Designing a minibinder for an ochrophyte chalcone isomerase domain protein

The starting design is a helical minibinder of 74 residues, set against a chalcone isomerase domain-containing protein from Ochrophyta.

Target sequence: MMPTRQLFGLVALVLFSGTALAMKEPKTGINFPSTLKGAGSLTKLGVRTKGPVKVYAVGQYDGGPTFLLQMARGVGAEKMSSALADAIKPRCGDADAVEEFKEMLVKGLPNGAPKGLRMAFGTGGGKLSLTINDKSVGCVKSNSLAKAFVGVYSDKKAVCKMLPVEDTE

Starting design: NEFLRAEFLNPENKARYPEMTQREFAEYLYRRAAGRLPTAEEQQFVERGLEHVVTDEELDEAVLDLAMAILANN

The two are predicted to dock like this:
């Protein structure tokens, strides 16, 4: 039923992926697992940029939701924590939770956030949970903080465009 | 420099930069500042000038420094 060229293209794409369970973010070349343990299925991909520079890629998973950030270049711990906190502050009325989050992130980044570092932010259960390179760092109990984190990537002033994985090719 | 800010850091230009690769950005800078395409060595020069950039402030500084350096060498 499909045109022969479209069918061959579809089959070739699947065969060349190496693992059918991963999606590549096209601007950075960073691969995201299609499912993440404890976080569900990948639904969206985005890239945080500064001009032509790609800072990190981000994958949104439907459990919580959960956001997996993968660094496209190195960023110091203080600069990374301040950048995320500054994005959260306008969305979050719980200033103490924002400060607790900053401290938790800095503590989890004793050597900063080098290229390739993975940070998973879980937002379910009235808290914001942090895992770095598959090791739990901790959580901050605040529904306001968790909702604010979701807003960083999903509201009208989101820090980057998040595209559904079926639209990212 | 007010001239360089107006040429390279105006909102229209800043909105275009995220859609460029670093190669495309170097080509853009050289066309605007030197009226030609960059050499391979000049491509690397621009790449090095962007190596530290992770904040808006660092981006603005790097763009101005690169544009100034290109103008000074032409």
């Amino acid at each position: 039923m499909m045109p022969t060229r479209q069918l061959f293209g579809l089959v070739a794409l699947v065969l060349f992926s190496g693992t059918a369970l991963a999606m590549k973010e096209p601007k950075t070349g960073i691969n995201f697992p299609s499912t993440l343990k404890g976080a569900g299925s990948l639904t969206k991909l985005g890239v945080r940029t500064k001009g032509p520079v790609k800072v990190y890629a981000v994958g949104q998973y439907d459990g919580g939701p959960t956001f997996l950030l993968q660094m496209a270049r190195g960023v110091g711990a203080e600069k990374m924590s301040s950048a995320l906190a500054d994005a959260i502050k306008p969305r979050c009325g719980d200033a103490d939770a924002v400060e607790e989050f900053k401290e938790m992130l800095v503590k989890g980044l004793p050597n900063g956030a080098p290229k390739g570092l993975r940070m998973a932010f879980g937002t379910g259960g009235g808290k914001l949970s942090l895992t770095i390179n598959d090791k739990s760092v901790g959580c901050v109990k605040s529904n306001s903080l968790a909702k604010a984190f979701v807003g960083v990537y999903s509201d009208k002033k989101a820090v980057c465009k998040m595209l559904p994985v079926e639209d990212t090719e | 420099n007010e001239f360089l800010r107006a040429e390279f850091l105006n909102p229209e230009n800043k909105a275009r930069y995220p859609e460029m690769t670093q190669r495309e950005f170097a080509e853009y800078l050289y066309r605007r500042a030197a009226g030609r395409l960059p050499t391979a060595e000049e491509q690397q020069f621009v790449e090095r000038g962007l190596e530290h950039v992770v904040t808006d402030e660092e981006l603005d500084e790097a763009v101005l420094d690169l544009a100034m350096a290109i103008l000074a060498n032409n």

The binder sits around the target's G51–P52 loop and its flanking strands. Binder Y17 and P18 rest on G51, F25 on P52, and L59 on K50 and G51. Binder L50 and V53 lie against the target's own V53, while V54 reaches R73, V75 and K79. Backbone hydrogen bonds link binder M20 to target K54, and binder L50, E51 and V53 to target R73. Binder D56 and E58 form salt bridges with K50 and K79, respectively.

All structures and binding outcomes here come from computer prediction, not measurement. Mutations are always in the binder, and each design is compared with the template, the best design so far.

How does T55G/L59F compare with the starting design?

Result: It comes out behind in the prediction. F59 adds target P52 to the leucine's contacts, but G55 gives up threonine's packing on target K79 and only grazes K50. Glycine may also loosen this binder loop.

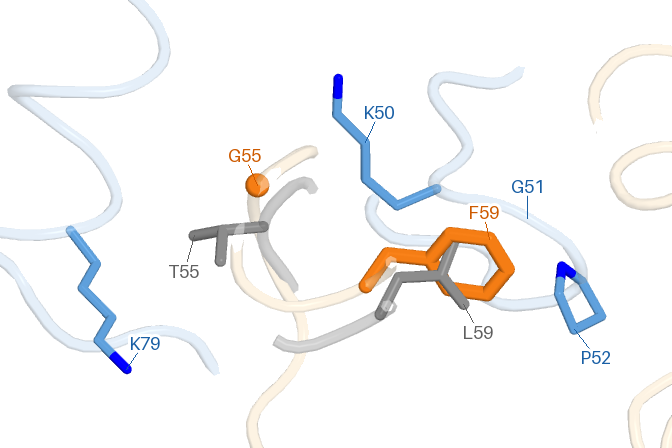
T55G/L59F near target K50, G51, P52 and K79, with old side chains gray, new ones orange and target residues blue. In every panel, a dashed line is a polar contact in that particular model; the text follows the consensus of the predictions, so the two can differ.

What happens with V53E/L59Q?

Result: The design falls far behind in the prediction, with no reliable placement on the target. Binder V53 and L59 ordinarily cover target V53, K50 and G51, and polar replacements probably suit that largely nonpolar surface poorly.

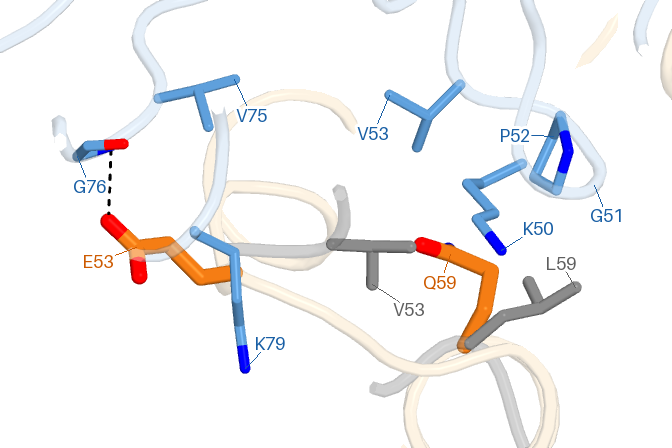
V53E/L59Q beside target K50, G51, P52, V53 and K79.

How does M20L/V53F/L59F fare?

Result: The prediction puts it far behind and settles on no dependable pose. All three residues stay hydrophobic, so shape may be the difficulty. A ring at binder position 53 could crowd target V53 and R73, though the change at M20, which bonds to target K54, may also matter.

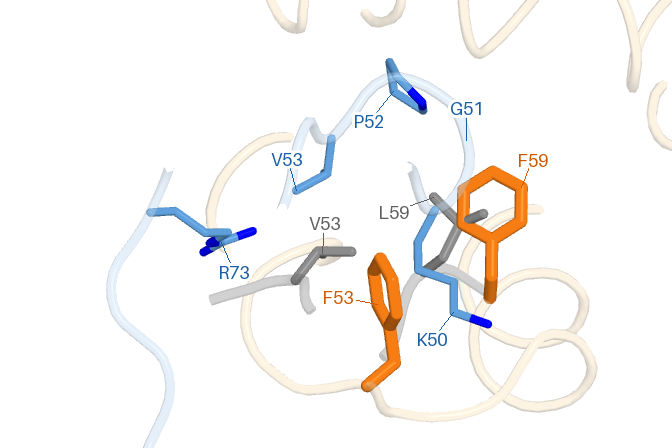
V53F and L59F with target K50, G51, P52, V53 and R73.

What does L59F/A67V do?

Result: It comes out ahead in the prediction and becomes the template. F59, in helix 5, keeps target K50 and G51 and extends to P52, plausibly because a flat ring fits well against glycine and proline. Position 67 has no consistent target contact before or after, but a contribution from it cannot be excluded. The earlier setbacks involving L59F now seem more likely to reflect its companion mutations.

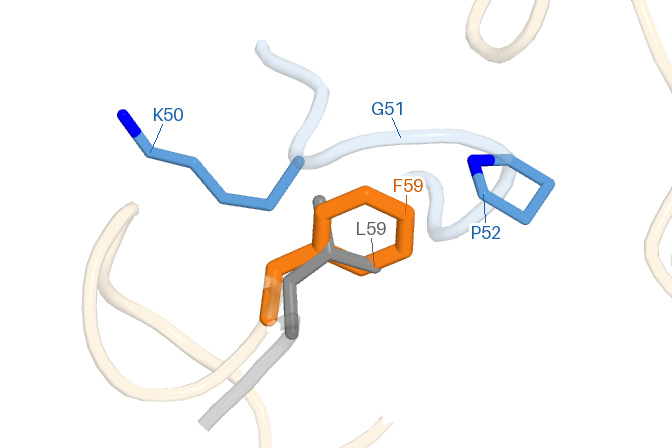
L59F next to target K50, G51 and P52.

Where does P18N/F25L/D56E land?

Result: Behind the template in the prediction. N18 hydrogen-bonds to the backbone of target G51, but loses proline's packing on T49 and G51 and its backbone bond to K54. L25 still meets P52, while the longer E56 loses the K50 salt bridge. Binder Y17, E19 and M20 also let go of target G51, K27 and K54, suggesting that this whole edge is disturbed.

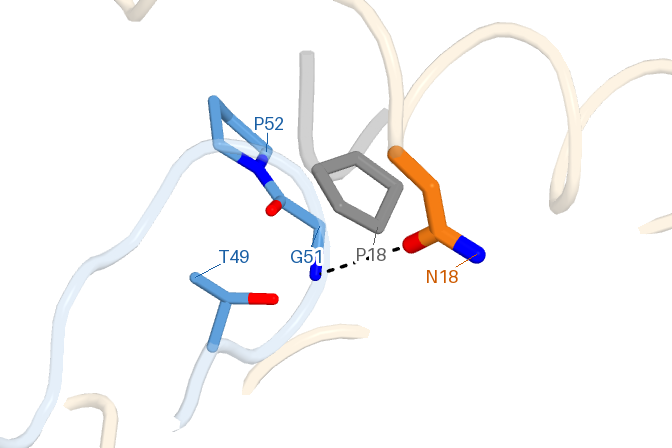
P18N by target T49, G51 and P52.

What follows from F25V/E51F?

Result: This design trails far behind in the prediction and has no credible pose. Valine may be too short to replace the F25 ring on target P52. The other mutation puts a bulky hydrophobe where the binder bonds to target R73, and either could be responsible.

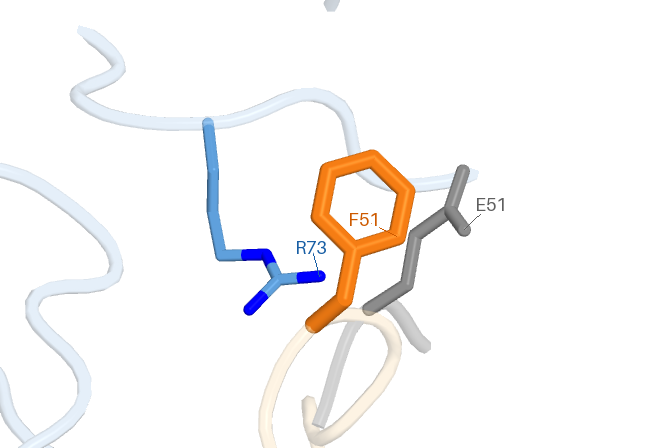
E51F alongside target R73.

How does V54T/D56W compare?

Result: It finishes far behind in the prediction. T54 keeps valine's contact with target V75 and adds a hydrogen bond to K79. W56 lies on target K50 and G51 but cannot form aspartate's salt bridge. The added contacts apparently do not make up for the lost charge pair or the more polar residue beside V75.

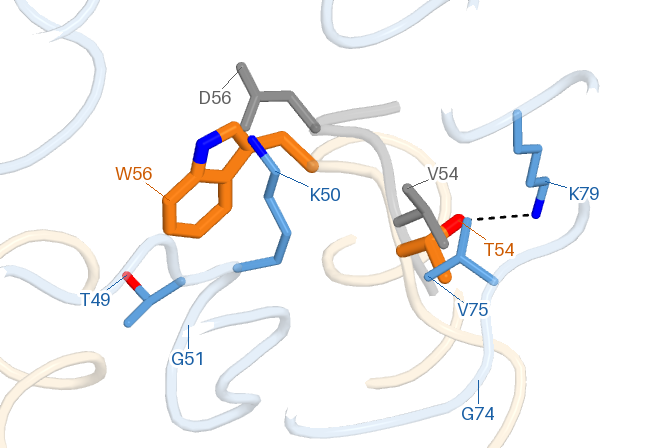
V54T/D56W among target K50, G51, V75 and K79.

What is the effect of D56K/F59V?

Result: The prediction leaves it far behind. K56 makes no lasting contact, as might be expected when a lysine replaces the acidic partner of target K50. The smaller V59 keeps K50 and P52 but uncovers G51. Binder Y17, L50 and V63 gain contact with P52, while the P18 bond to target K54, V54 packing on V75 and the E58 bridge to K79 disappear.

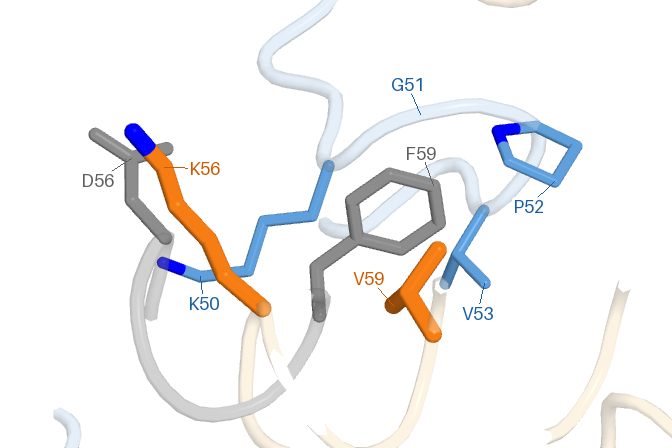
D56K/F59V near target K50, G51, P52 and V53.

How does F25W/E58Y perform?

Result: It comes out far behind in the prediction, without a trustworthy binding position. Tyrosine removes the charge that pairs with target K79, and tryptophan may be too large for the space by P52.

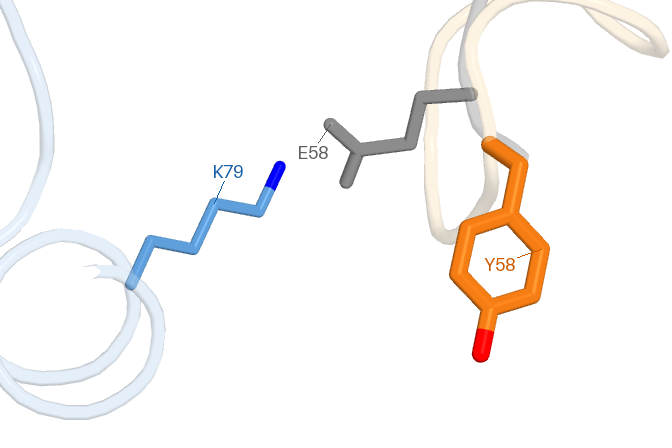
E58Y near target K79, with the variant overlaid on the template's pose.

What comes of Q22I/L50S?

Result: The design drops far behind in the prediction. I22 rests on target P52, which glutamine only brushes. S50, however, loses leucine's packing on target V53 and the backbone bond to R73, hardly reaching either residue. Losing this hydrophobic support from helix 4 is the likelier cause.

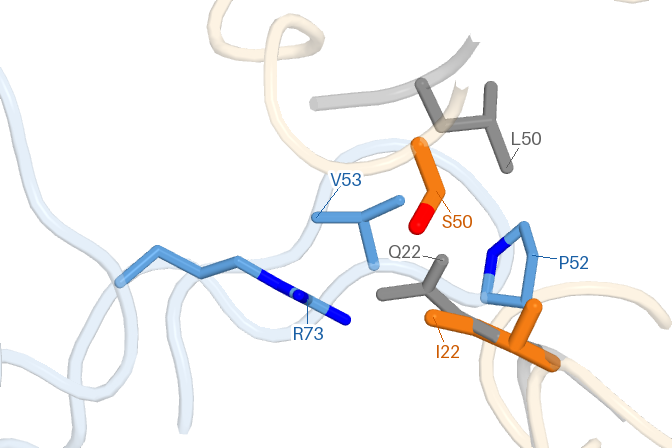
Q22I/L50S with target P52, V53 and R73.

Where does L50R/V53M stand?

Result: Far behind in the prediction, with no convincing pose. Arginine brings a positive charge to the site where leucine meets target V53 and R73, probably a poor match for both. Binder V53 touches the target only lightly in this template, and the effect of lengthening it to methionine cannot be separated out.

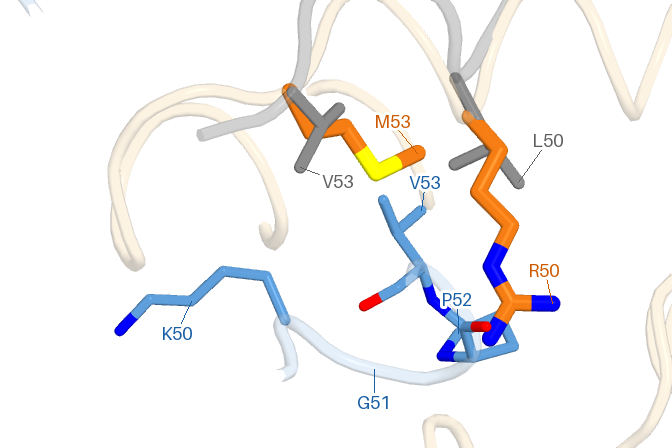
L50R/V53M near target K50, G51, P52 and V53, overlaid on the template's pose.

What happens with E51Q/V54D?

Result: The prediction places it far behind. Q51 preserves the backbone bond to target R73, and D54 gains salt bridges to R73 and K79 while giving up valine's packing on V75. Stripping water from a carboxylate near that nonpolar residue may cost more than the charge pairs return.

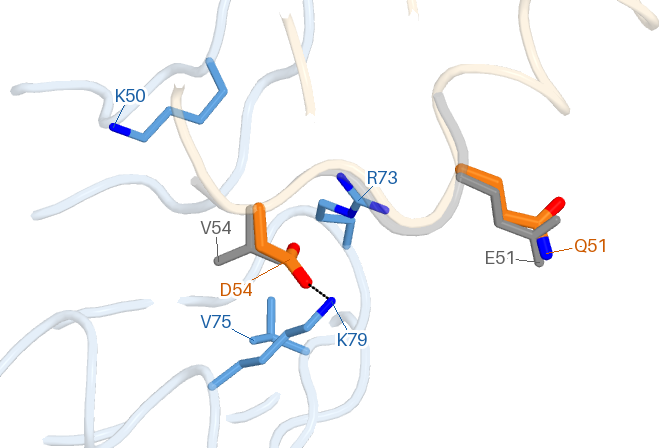
E51Q/V54D beside target K50, R73, V75 and K79.

How does F25Y/F59Q fare?

Result: It ends up far behind in the prediction. Y25 still lies on target P52. Q59 holds K50 and G51 but no longer reaches P52, which binder L50 now contacts. Loss of the nonpolar ring at 59 is a plausible cause, though the added hydroxyl at 25 may also count.

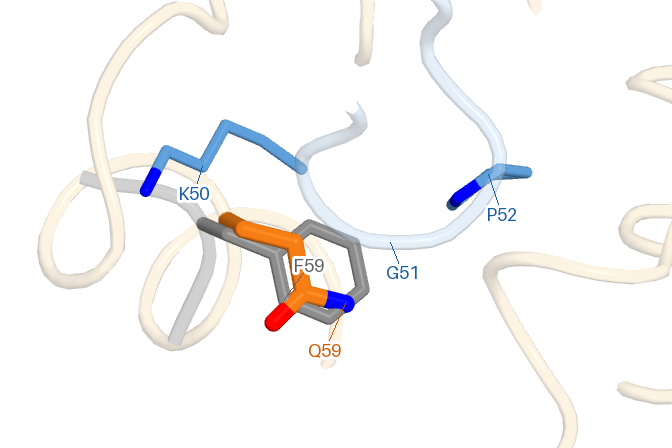
F59Q against target K50, G51 and P52.

What does Q22L/M68F do?

Result: The prediction puts it ahead, and both mutations pass into the template. L22, in helix 3, settles on target P52 in place of glutamine's faint contact with P52 and V53. A hydrophobic side chain should suit the proline ring, and I22 makes the same contact in the design that lacks L50. Neither M68 nor F68 touches the target consistently, so that mutation's share is unknown.

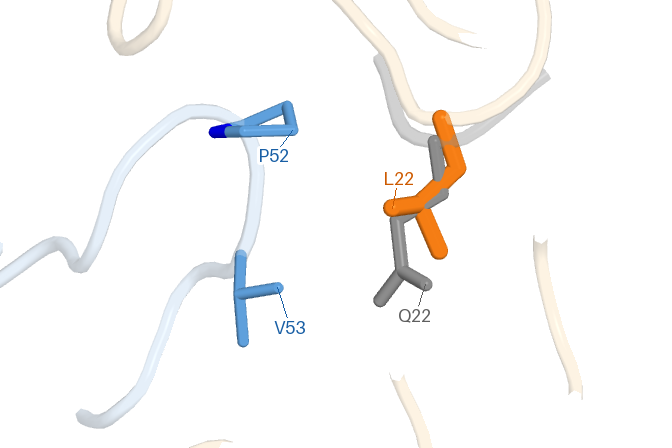
Q22L by target P52 and V53.

How does N13D/K14R/E51R compare?

Result: This design moves ahead in the prediction and is the new template. R51 makes a backbone hydrogen bond to target R73, which E51 only skims in the previous template. Positions 13 and 14 have no steady target contacts in either form. The contacts do not fully explain the gain, since glutamate and glutamine support the same bond in earlier designs.

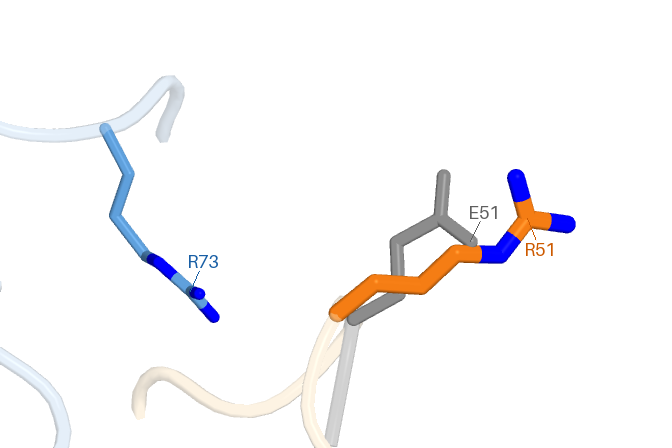
E51R next to target R73.

What follows from P18D/F25Q/R51E?

Result: It falls far behind in the prediction and yields no reliable pose. Polar residues replace P18 on target T49 and G51 and F25 on P52. These changes seem more likely culprits than the return to E51, which earlier templates tolerate.

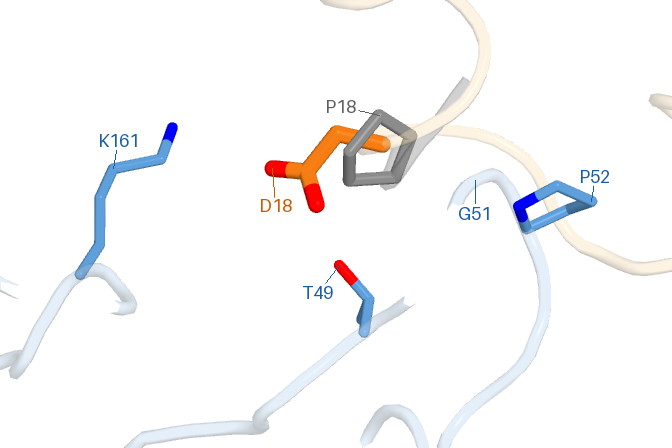
P18D near target T49, G51, P52 and K161, overlaid on the template's pose.

Where does P18K/E19F land?

Result: Far behind in the prediction. K18 only grazes target G51 and K54, losing proline's fit against T49 and G51, and F19 forfeits the salt bridge to K27. The binder shifts, and its V53 and V54 lose their packing on target V53 and R73. This suggests that helix 2 helps position the rest of the interface.

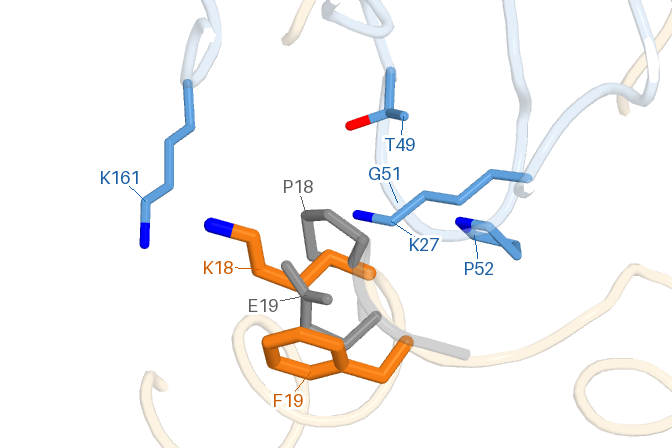
P18K/E19F with target K27, T49, G51, P52 and K161.

What is the effect of V53I/E58M/F59I?

Result: The design comes out far behind in the prediction, with no dependable placement. It enlarges the residue beside target V53, removes the acidic partner of K79 and takes the ring off K50, G51 and P52. Any of these could contribute.

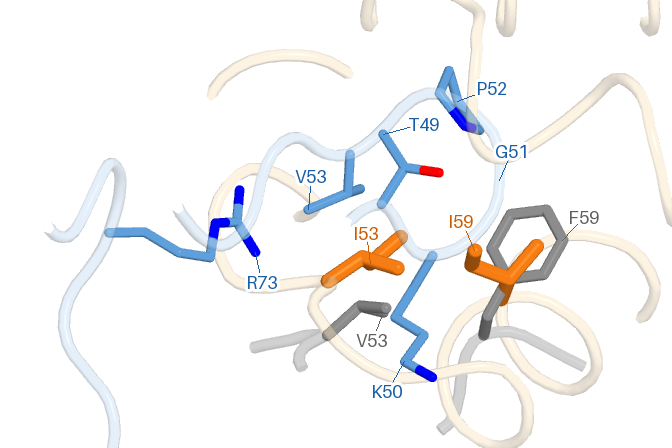
V53I and F59I near target K50, G51, P52, V53 and R73, overlaid on the template's pose.

The best design overall carries N13D/K14R/Q22L/E51R/L59F/A67V/M68F. It comes out far ahead of the start in the prediction, with a confidently modelled interface.

Final design: NEFLRAEFLNPEDRARYPEMTLREFAEYLYRRAAGRLPTAEEQQFVERGLRHVVTDEEFDEAVLDLVFAILANN

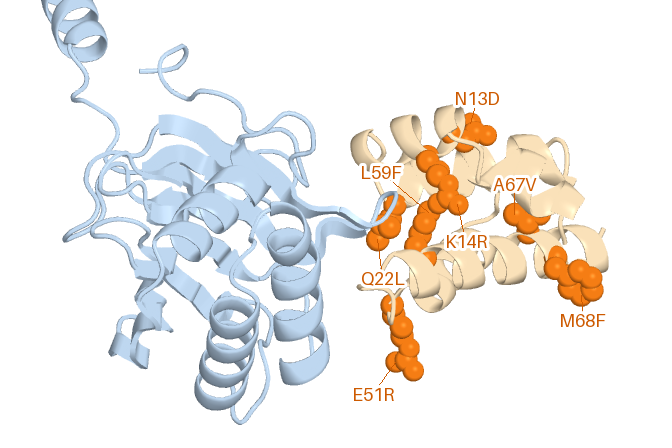
The final complex, with the target pale blue, the binder pale orange and side chains that differ from the start as orange spheres.

The predictions favor a binder that surrounds the target's G51–P52 loop with nonpolar side chains: Y17 and P18 on G51, L22 and F25 on P52, and F59 across K50, G51 and P52. Next to these, they favor L50 and a compact V53 against target V53, and V54 against V75 and R73. Acidic residues at binder positions 19, 56 and 58 meet target K27, K50 and K79, with aspartate favored at 56. Backbone bonds tie binder M20 to target K54, and binder L50, R51 and V53 to target R73.

Because the mutations come in groups, these preferences are inferences. The predictions argue against polar or charged residues at the nonpolar positions, replacing P18 or F25, enlarging binder V53, glycine at 55, and giving up the acidic partners of the target's lysines. A new hydrogen bond or salt bridge is not enough in these designs when existing packing or charge pairing is lost along with it.